The target is a response regulator from Bacteroidota: MKKIAVLDDDLVVLEILEVALGNLYEVKLFDHPNKLISYLDNELPDLIVMDYLLHEKNGDLISKQIKENPVTNHIPIIMFSASILKPEIIENSKCDAYIAKPFDLAELENTIAHHLQNHS

The starting binder is a nanobody, numbered sequentially along its chain: QVQLQESGGGLVQAGGSLRLSCAASGRTSSLMMVGWFRQAPGKEREFVATIISILDKIYYTDSVKGRFTISRDNAKNTVYLQMNSLKPDDTAVYYCAATEAYYKDPTRPEFYSYWGQGTQVTVSS

Predicted starting complex, target first:
């Protein structure tokens, strides 16, 4: 079963995504970027879904950090945000996809499925 | 939802030009990528060109670079594909495609949620 790591400081969003994705995937939830980074030192998920607005660091910087590390740079990253991001933020994050909030759960599920098809 | 309508296809001699139009209607302000795919008989649908609206960037497949130009008119919610120096190998049904998400790899048809019905382009030798 494919593993999805979800990073969002909004616990309601984490619960919604666990319910929506948990029937198809093993879902690991993180409410702080430091917990995700520590997890990546020990385990590699098949895909990461992360929010842009996080308390101490924005998700674009976390995404860039993961993509610049040779151990984790293969992991697809889907970023989402309630605000429209500037082009340079999206580009510098090196994310594989970006979806605006509020988002259609079906669109998120399709995006996840298509990025997992080529990463077994 | 979003609806896409292609126009401008037809029959043209090799070396000629055509301009395709893709008119978008519905919730078009949410679209982040709009582009063109084509499908020749017996072949898979292939990427031609895309505008990544959120980044204001354009991508082309190698076989059309320098010959095709994608552009947009935001006031009309219309994307154009200007096709110059057409070759018989460009003969295909051309499809407009769009999505409400950004994808770093814009060339995969499975990333596009909205599709037009297609317009035939036939290039005679």

Every structure and outcome here is a computed prediction, not a measurement.

Under M32Q, S53I, E100N and Y103P, predicted binding to the target is far worse than for the starting nanobody, which remains the working design. Before the edits, binder M32 in CDR1 rests on target Y98, while Y103 in CDR3 lies against target A97, T111 and H115 and hydrogen-bonds to T111. The variant cannot be placed reliably. Proline removes the ring and may distort CDR3, but any of the four edits could contribute.

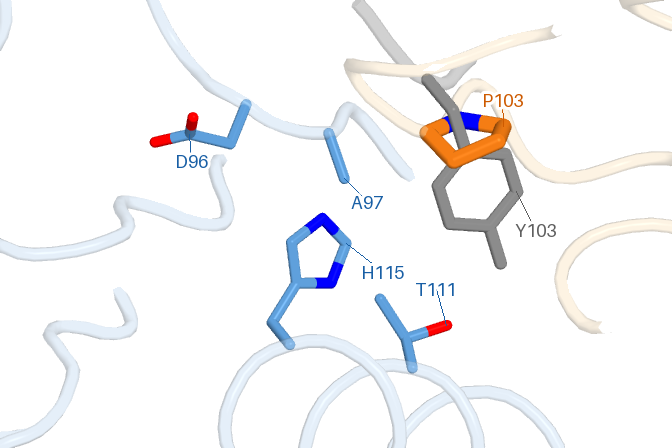
Y103P laid onto the earlier pose, with the old side chain gray, the new one orange, and target D96, A97, T111 and H115 blue. Each close-up shows one of several predicted models, with close polar atoms joined by dashes; the text follows the consensus of the predictions, so the two can differ.

The L55H variant, modelled with the target, is seemingly a far weaker binder. Binder L55 in CDR2 nestles against target P87, I90 and E91, and with histidine there no dependable pose emerges. This single edit suggests that a polar ring is a poor substitute for leucine on this largely nonpolar patch.

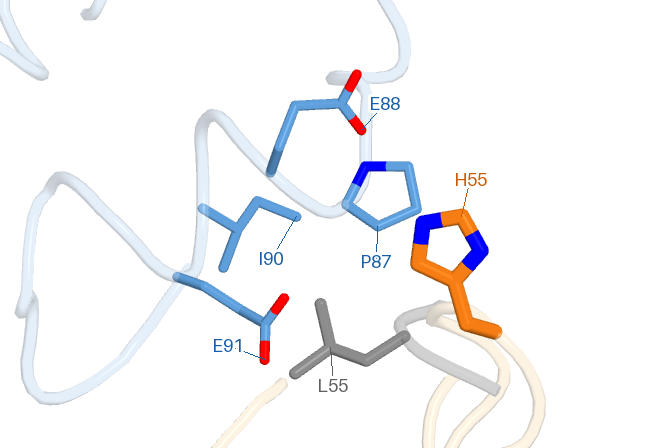
L55H laid onto the earlier pose, beside target P87, E88, I90 and E91.

The variant with I54L, Y102G, K104L and E110R is predicted to associate far less readily than the working design. Originally, binder I54 touches target I90, Y102 covers target I90, A97 and Y98, K104 forms a salt bridge with target D96, and E110 meets target H114. The variant's placement is uncertain. Losing both an aromatic ring and a charge pair plausibly undermines CDR3.

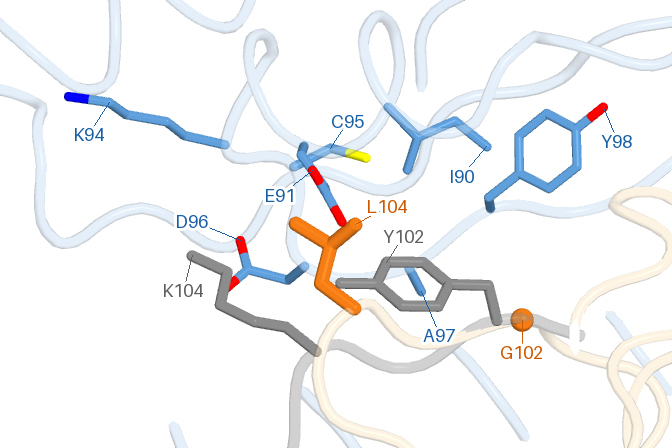
K104L and Y102G, with target I90, D96, A97 and Y98 among the surrounding residues.

Under I54V, K57M, Y102H and Y103P, computed binding is far worse, and no convincing complex forms. Methionine cannot keep the salt bridge from binder K57 to target E91. Proline also lands beside binder position 102, whose backbone hydrogen-bonds to that of target Y98, and may disturb this pairing with a target strand.

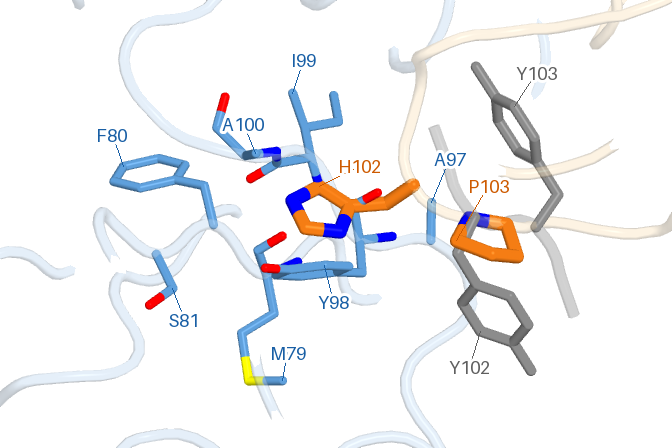
Y103P and Y102H laid onto the earlier pose, near target M79 to S81 and A97 to A100.

Modelled with the target, the variant carrying L55Y, E100L, Y102H and R108N appears to be a much weaker binder. E100L removes a negative charge close to target E107, and binder R108 only grazed the target. Any relief may be outweighed by altering binder L55 and Y102, which both lean on target I90, though without a reliable pose the cause stays open.

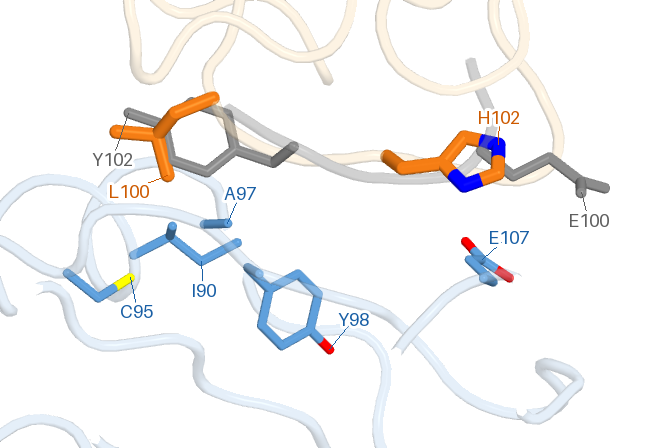
Y102H and E100L, with target I90, C95, A97, Y98 and E107.

The K57H and E100R variant is expected to associate much less readily than the working design. Arginine might seem a good partner for target E107, but the variant finds no trustworthy pose. Giving up the salt bridge between binder K57 and target E91 may be costly, as may the long arginine itself.

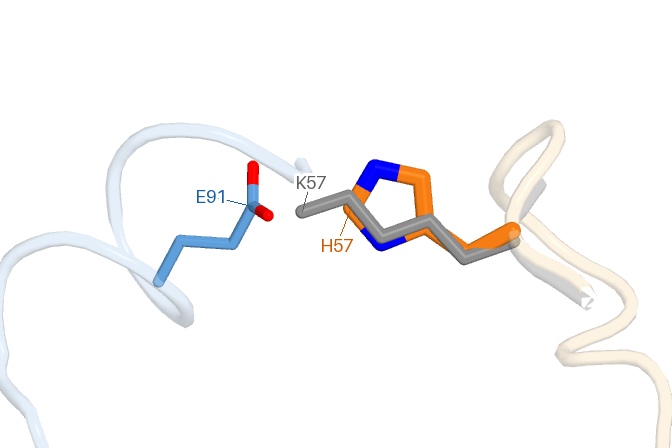
K57H laid onto the earlier pose, opposite target E91.

Under A101V and K104R, predicted binding is better. In CDR3, A101 scarcely reached the target, whereas valine fits against target I99 and E107. Arginine gives up lysine's salt bridge to target D96 but keeps the backbone pairing with it, avoids the like charge of target K67, and hydrogen-bonds to the backbone of target I90, E91 and C95. Its broad tip can serve several carbonyls at once. Either edit may explain the gain, and both enter the working design.

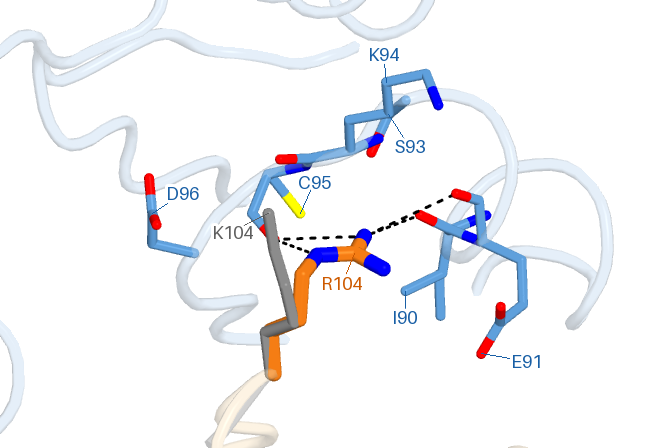
K104R among target I90, E91, S93, K94, C95 and D96.

The variant with R27L, L55V, Y103H and F111K is seemingly a far weaker binder in the modelled complex. Binder F111 lay against target H114 and H115, which lysine hardly reaches. Binder V55 loses target P87, H103 trades tyrosine's contacts for a hydrogen bond to target H115, and position 27 makes no lasting contact. Thinner packing at 55 and 111 is a possible cause, but no edit is isolated.

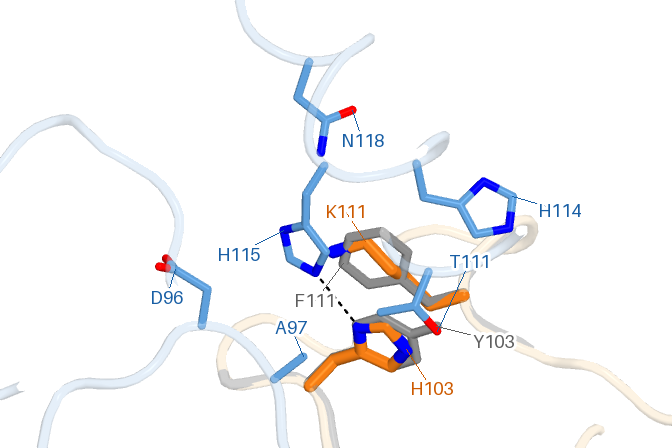
Y103H and F111K, with target D96, A97, T111, H114, H115 and N118.

With S53T, T107S, F111Y and S113D, the nanobody is predicted to associate less readily than the working design. Binder D113 brings a negative charge near target E107, which serine only brushed, so repulsion is a reasonable suspect. Binder Y111 keeps target H114 and exchanges contact with H115 for a hydrogen bond to N118. Binder positions 53 and 107 make no steady contact, while L55 slips off target E91.

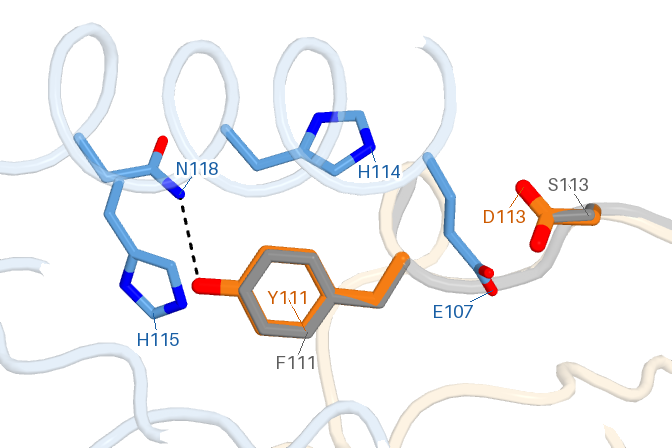
F111Y and S113D, with target E107, H114, H115 and N118.

Under I54F, R108T, F111M and S113N, modelled binding is far worse. Binder F54 reaches only target I90, as isoleucine did, and M111 loses target H115. Binder L55 also leaves target I90, and E110 lets go of target H114. New contacts from binder T108 to target H114 and from binder R104 to target E91 apparently do not compensate. A flexible methionine may cover the two histidines less well than a ring.

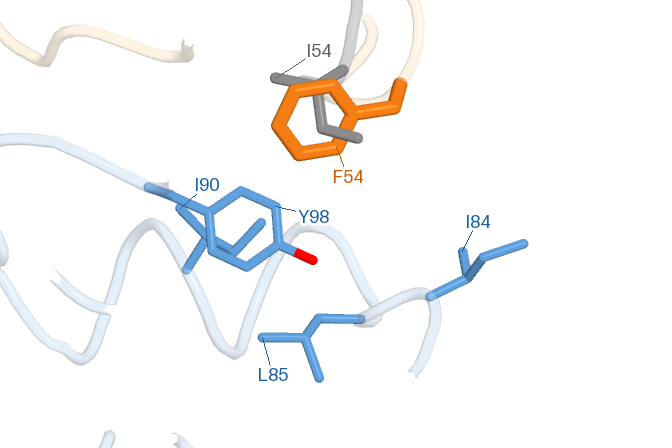
I54F beside target I84, L85, I90 and Y98.

The F111Y variant, modelled in complex with the target, is seemingly no different as a binder. Tyrosine stays on target H114 but loses H115, while binder Y103 picks up contact with target H114. The position appears to tolerate an added hydroxyl when the aromatic ring is kept. The edit is not adopted.

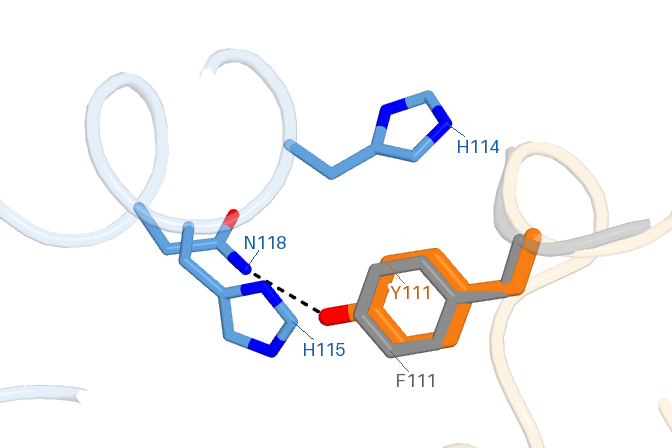
F111Y beside target H114, H115 and N118.

The variant with R27I, E100R, Y102H and R108K is computed to associate far less readily than the working design. Binder R100 lies against target E107 without forming a salt bridge. Binder H102 keeps the backbone bond to target Y98 but loses A97, and binder L55 loses target I90. Binder positions 27 and 108 have little or no contact either way. The smaller, more polar ring may suit this patch poorly, though the charge reversal could also matter.

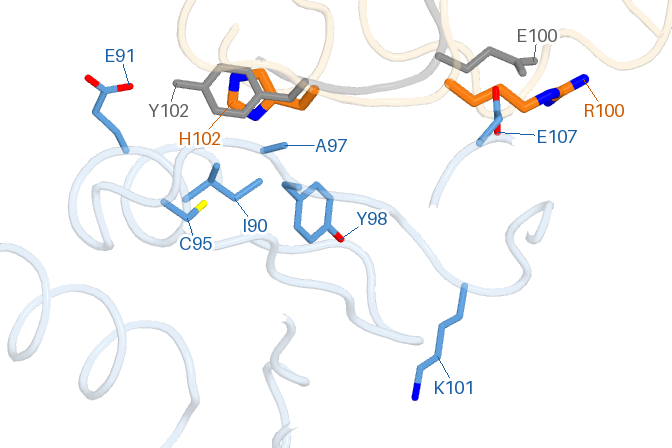
Y102H and E100R, with target I90, A97, Y98, K101 and E107.

Under L55V and Y103V, expected binding is worse. Binder V55 retains all three of leucine's partners. Binder V103, however, only skims target D96, A97 and H115, and the hydrogen bond to target T111 is gone. This points to position 103, where valine is probably too short and offers no polar group.

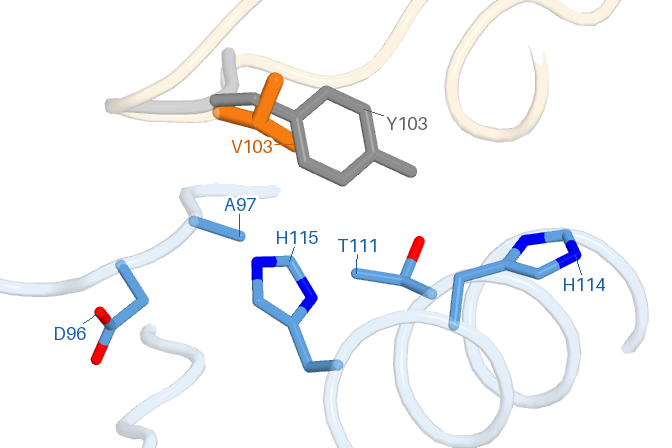
Y103V facing target D96, A97, T111, H114 and H115.

The L55F variant looks like a weaker binder when modelled with the target. Phenylalanine still meets target P87, I90 and E91, but binder I54 loses target I90 and binder Y102 loses target A97. The bulkier ring seems to keep its own contacts at its neighbours' expense.

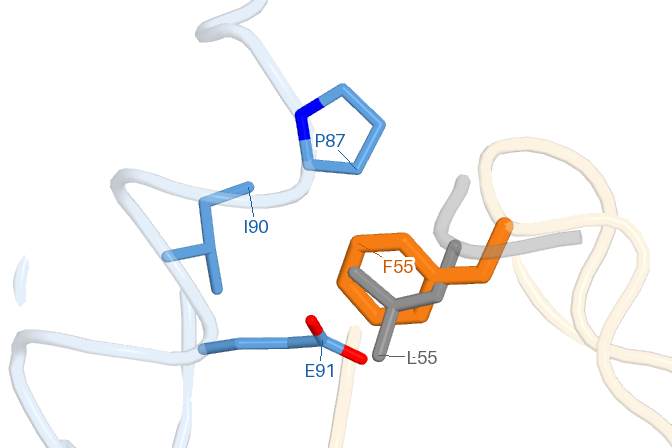
L55F against target P87, I90 and E91.

The variant combining R27A, L55I, R104T and F111G is predicted to associate far less readily than the working design. The nanobody adopts a different pose, with binder I55 on target E15 and I16 and binder T104 just reaching target D10. Threonine lacks arginine's reach and glycine offers no ring to target H114 and H115, so the original site has probably lost two anchors.

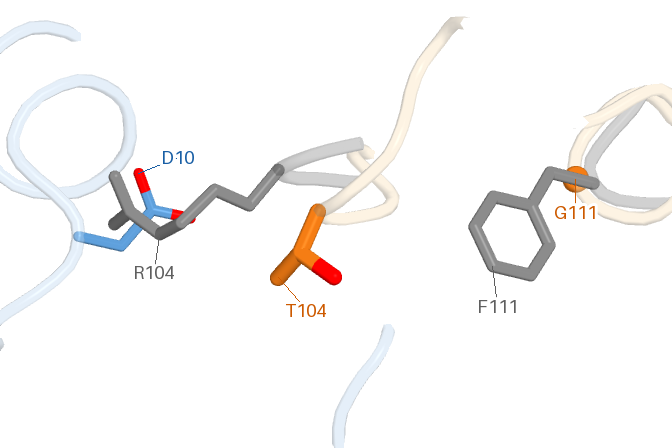
R104T and F111G, with the old binder laid onto the new pose and target D10 drawn.

Under V34I, S53T, I54Y and F111Y, computed binding is better. Where binder I54 touched only target I90, tyrosine spreads over P87, I90 and Y98 and hydrogen-bonds to the backbone of target L85. Binder Y111 keeps both target histidines and bonds to target N118, while binder I34 and T53 make no steady contact. Binder L55 and Y102 lose target I90 and A97, respectively. Since F111Y alone changed little, I54Y is the likeliest contributor, though it is not tested alone. All four edits join the working design.

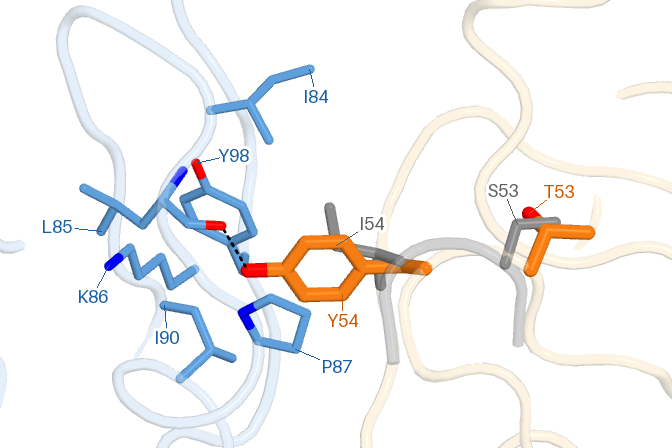
I54Y and S53T, with target I84, L85, K86, P87, I90 and Y98.

The Y103H variant, modelled in complex with the target, is seemingly a stronger binder and becomes the working design. Histidine replaces tyrosine's packing and its bond to target T111 with a hydrogen bond to target H115. Binder Y54 gains a bond to the backbone of target K86, and binder Y111 settles against target N118 as R108 loses its bond there. The compact polar ring may let the loops seat better. The same edit appeared alongside R27L, L55V and F111K, so that loss probably reflects those companions or the different background.

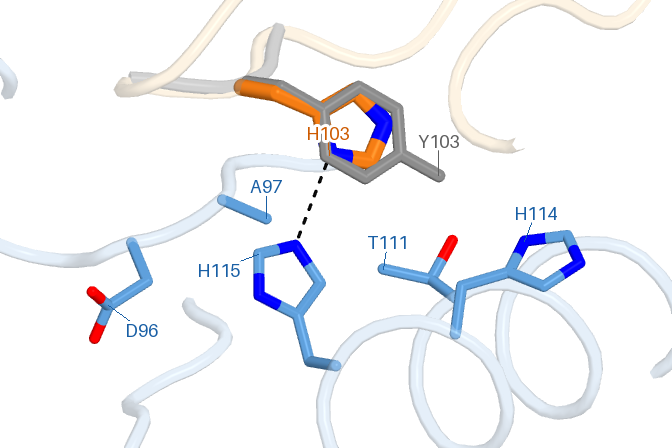
Y103H facing target D96, A97, T111, H114 and H115.

The best design overall carries V34I, S53T, I54Y, A101V, Y103H, K104R and F111Y. It is predicted to bind far better than the start, with a confidently modelled interface.

Its sequence is: QVQLQESGGGLVQAGGSLRLSCAASGRTSSLMMIGWFRQAPGKEREFVATIITYLDKIYYTDSVKGRFTISRDNAKNTVYLQMNSLKPDDTAVYYCAATEVYHRDPTRPEYYSYWGQGTQVTVSS

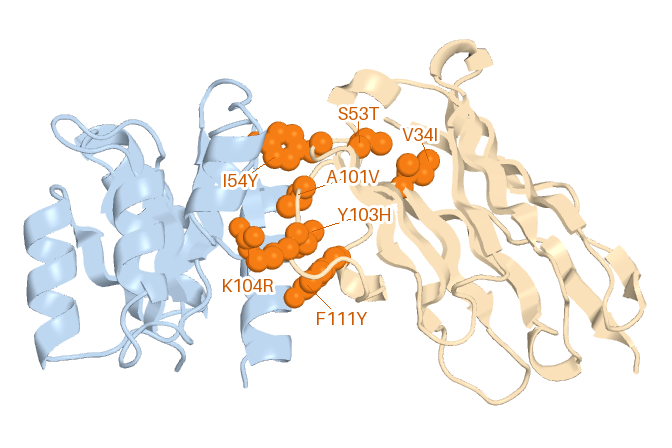
The whole final complex, with the target pale blue, the binder pale orange and the side chains that differ from the start as orange spheres.

The predictions favor a binder whose CDR3 runs along target D96 to I99, with binder positions 102 and 104 pairing backbone to backbone with target Y98 and D96. The preferred side chains are a small hydrophobic valine at 101, tyrosine at 102, histidine at 103 to bond with target H115, and arginine at 104 to reach the backbone of target I90 and C95. Binder position 111 does best with an aromatic ring, phenylalanine or tyrosine, against target H114 and H115.

In CDR2, they favor tyrosine at 54, which covers target I84, P87, I90 and Y98 while bonding to nearby backbone, leucine at 55, and lysine at 57 opposite target E91. Binder M32 adds nonpolar contact with target I84 and Y98.

Single edits argue against histidine or phenylalanine at binder position 55. Combined edits argue, less conclusively, against glycine or histidine at 102, proline or valine at 103, uncharged residues at 104, nonaromatic residues at 111, arginine at 100, and an acidic residue at 113 beside target E107.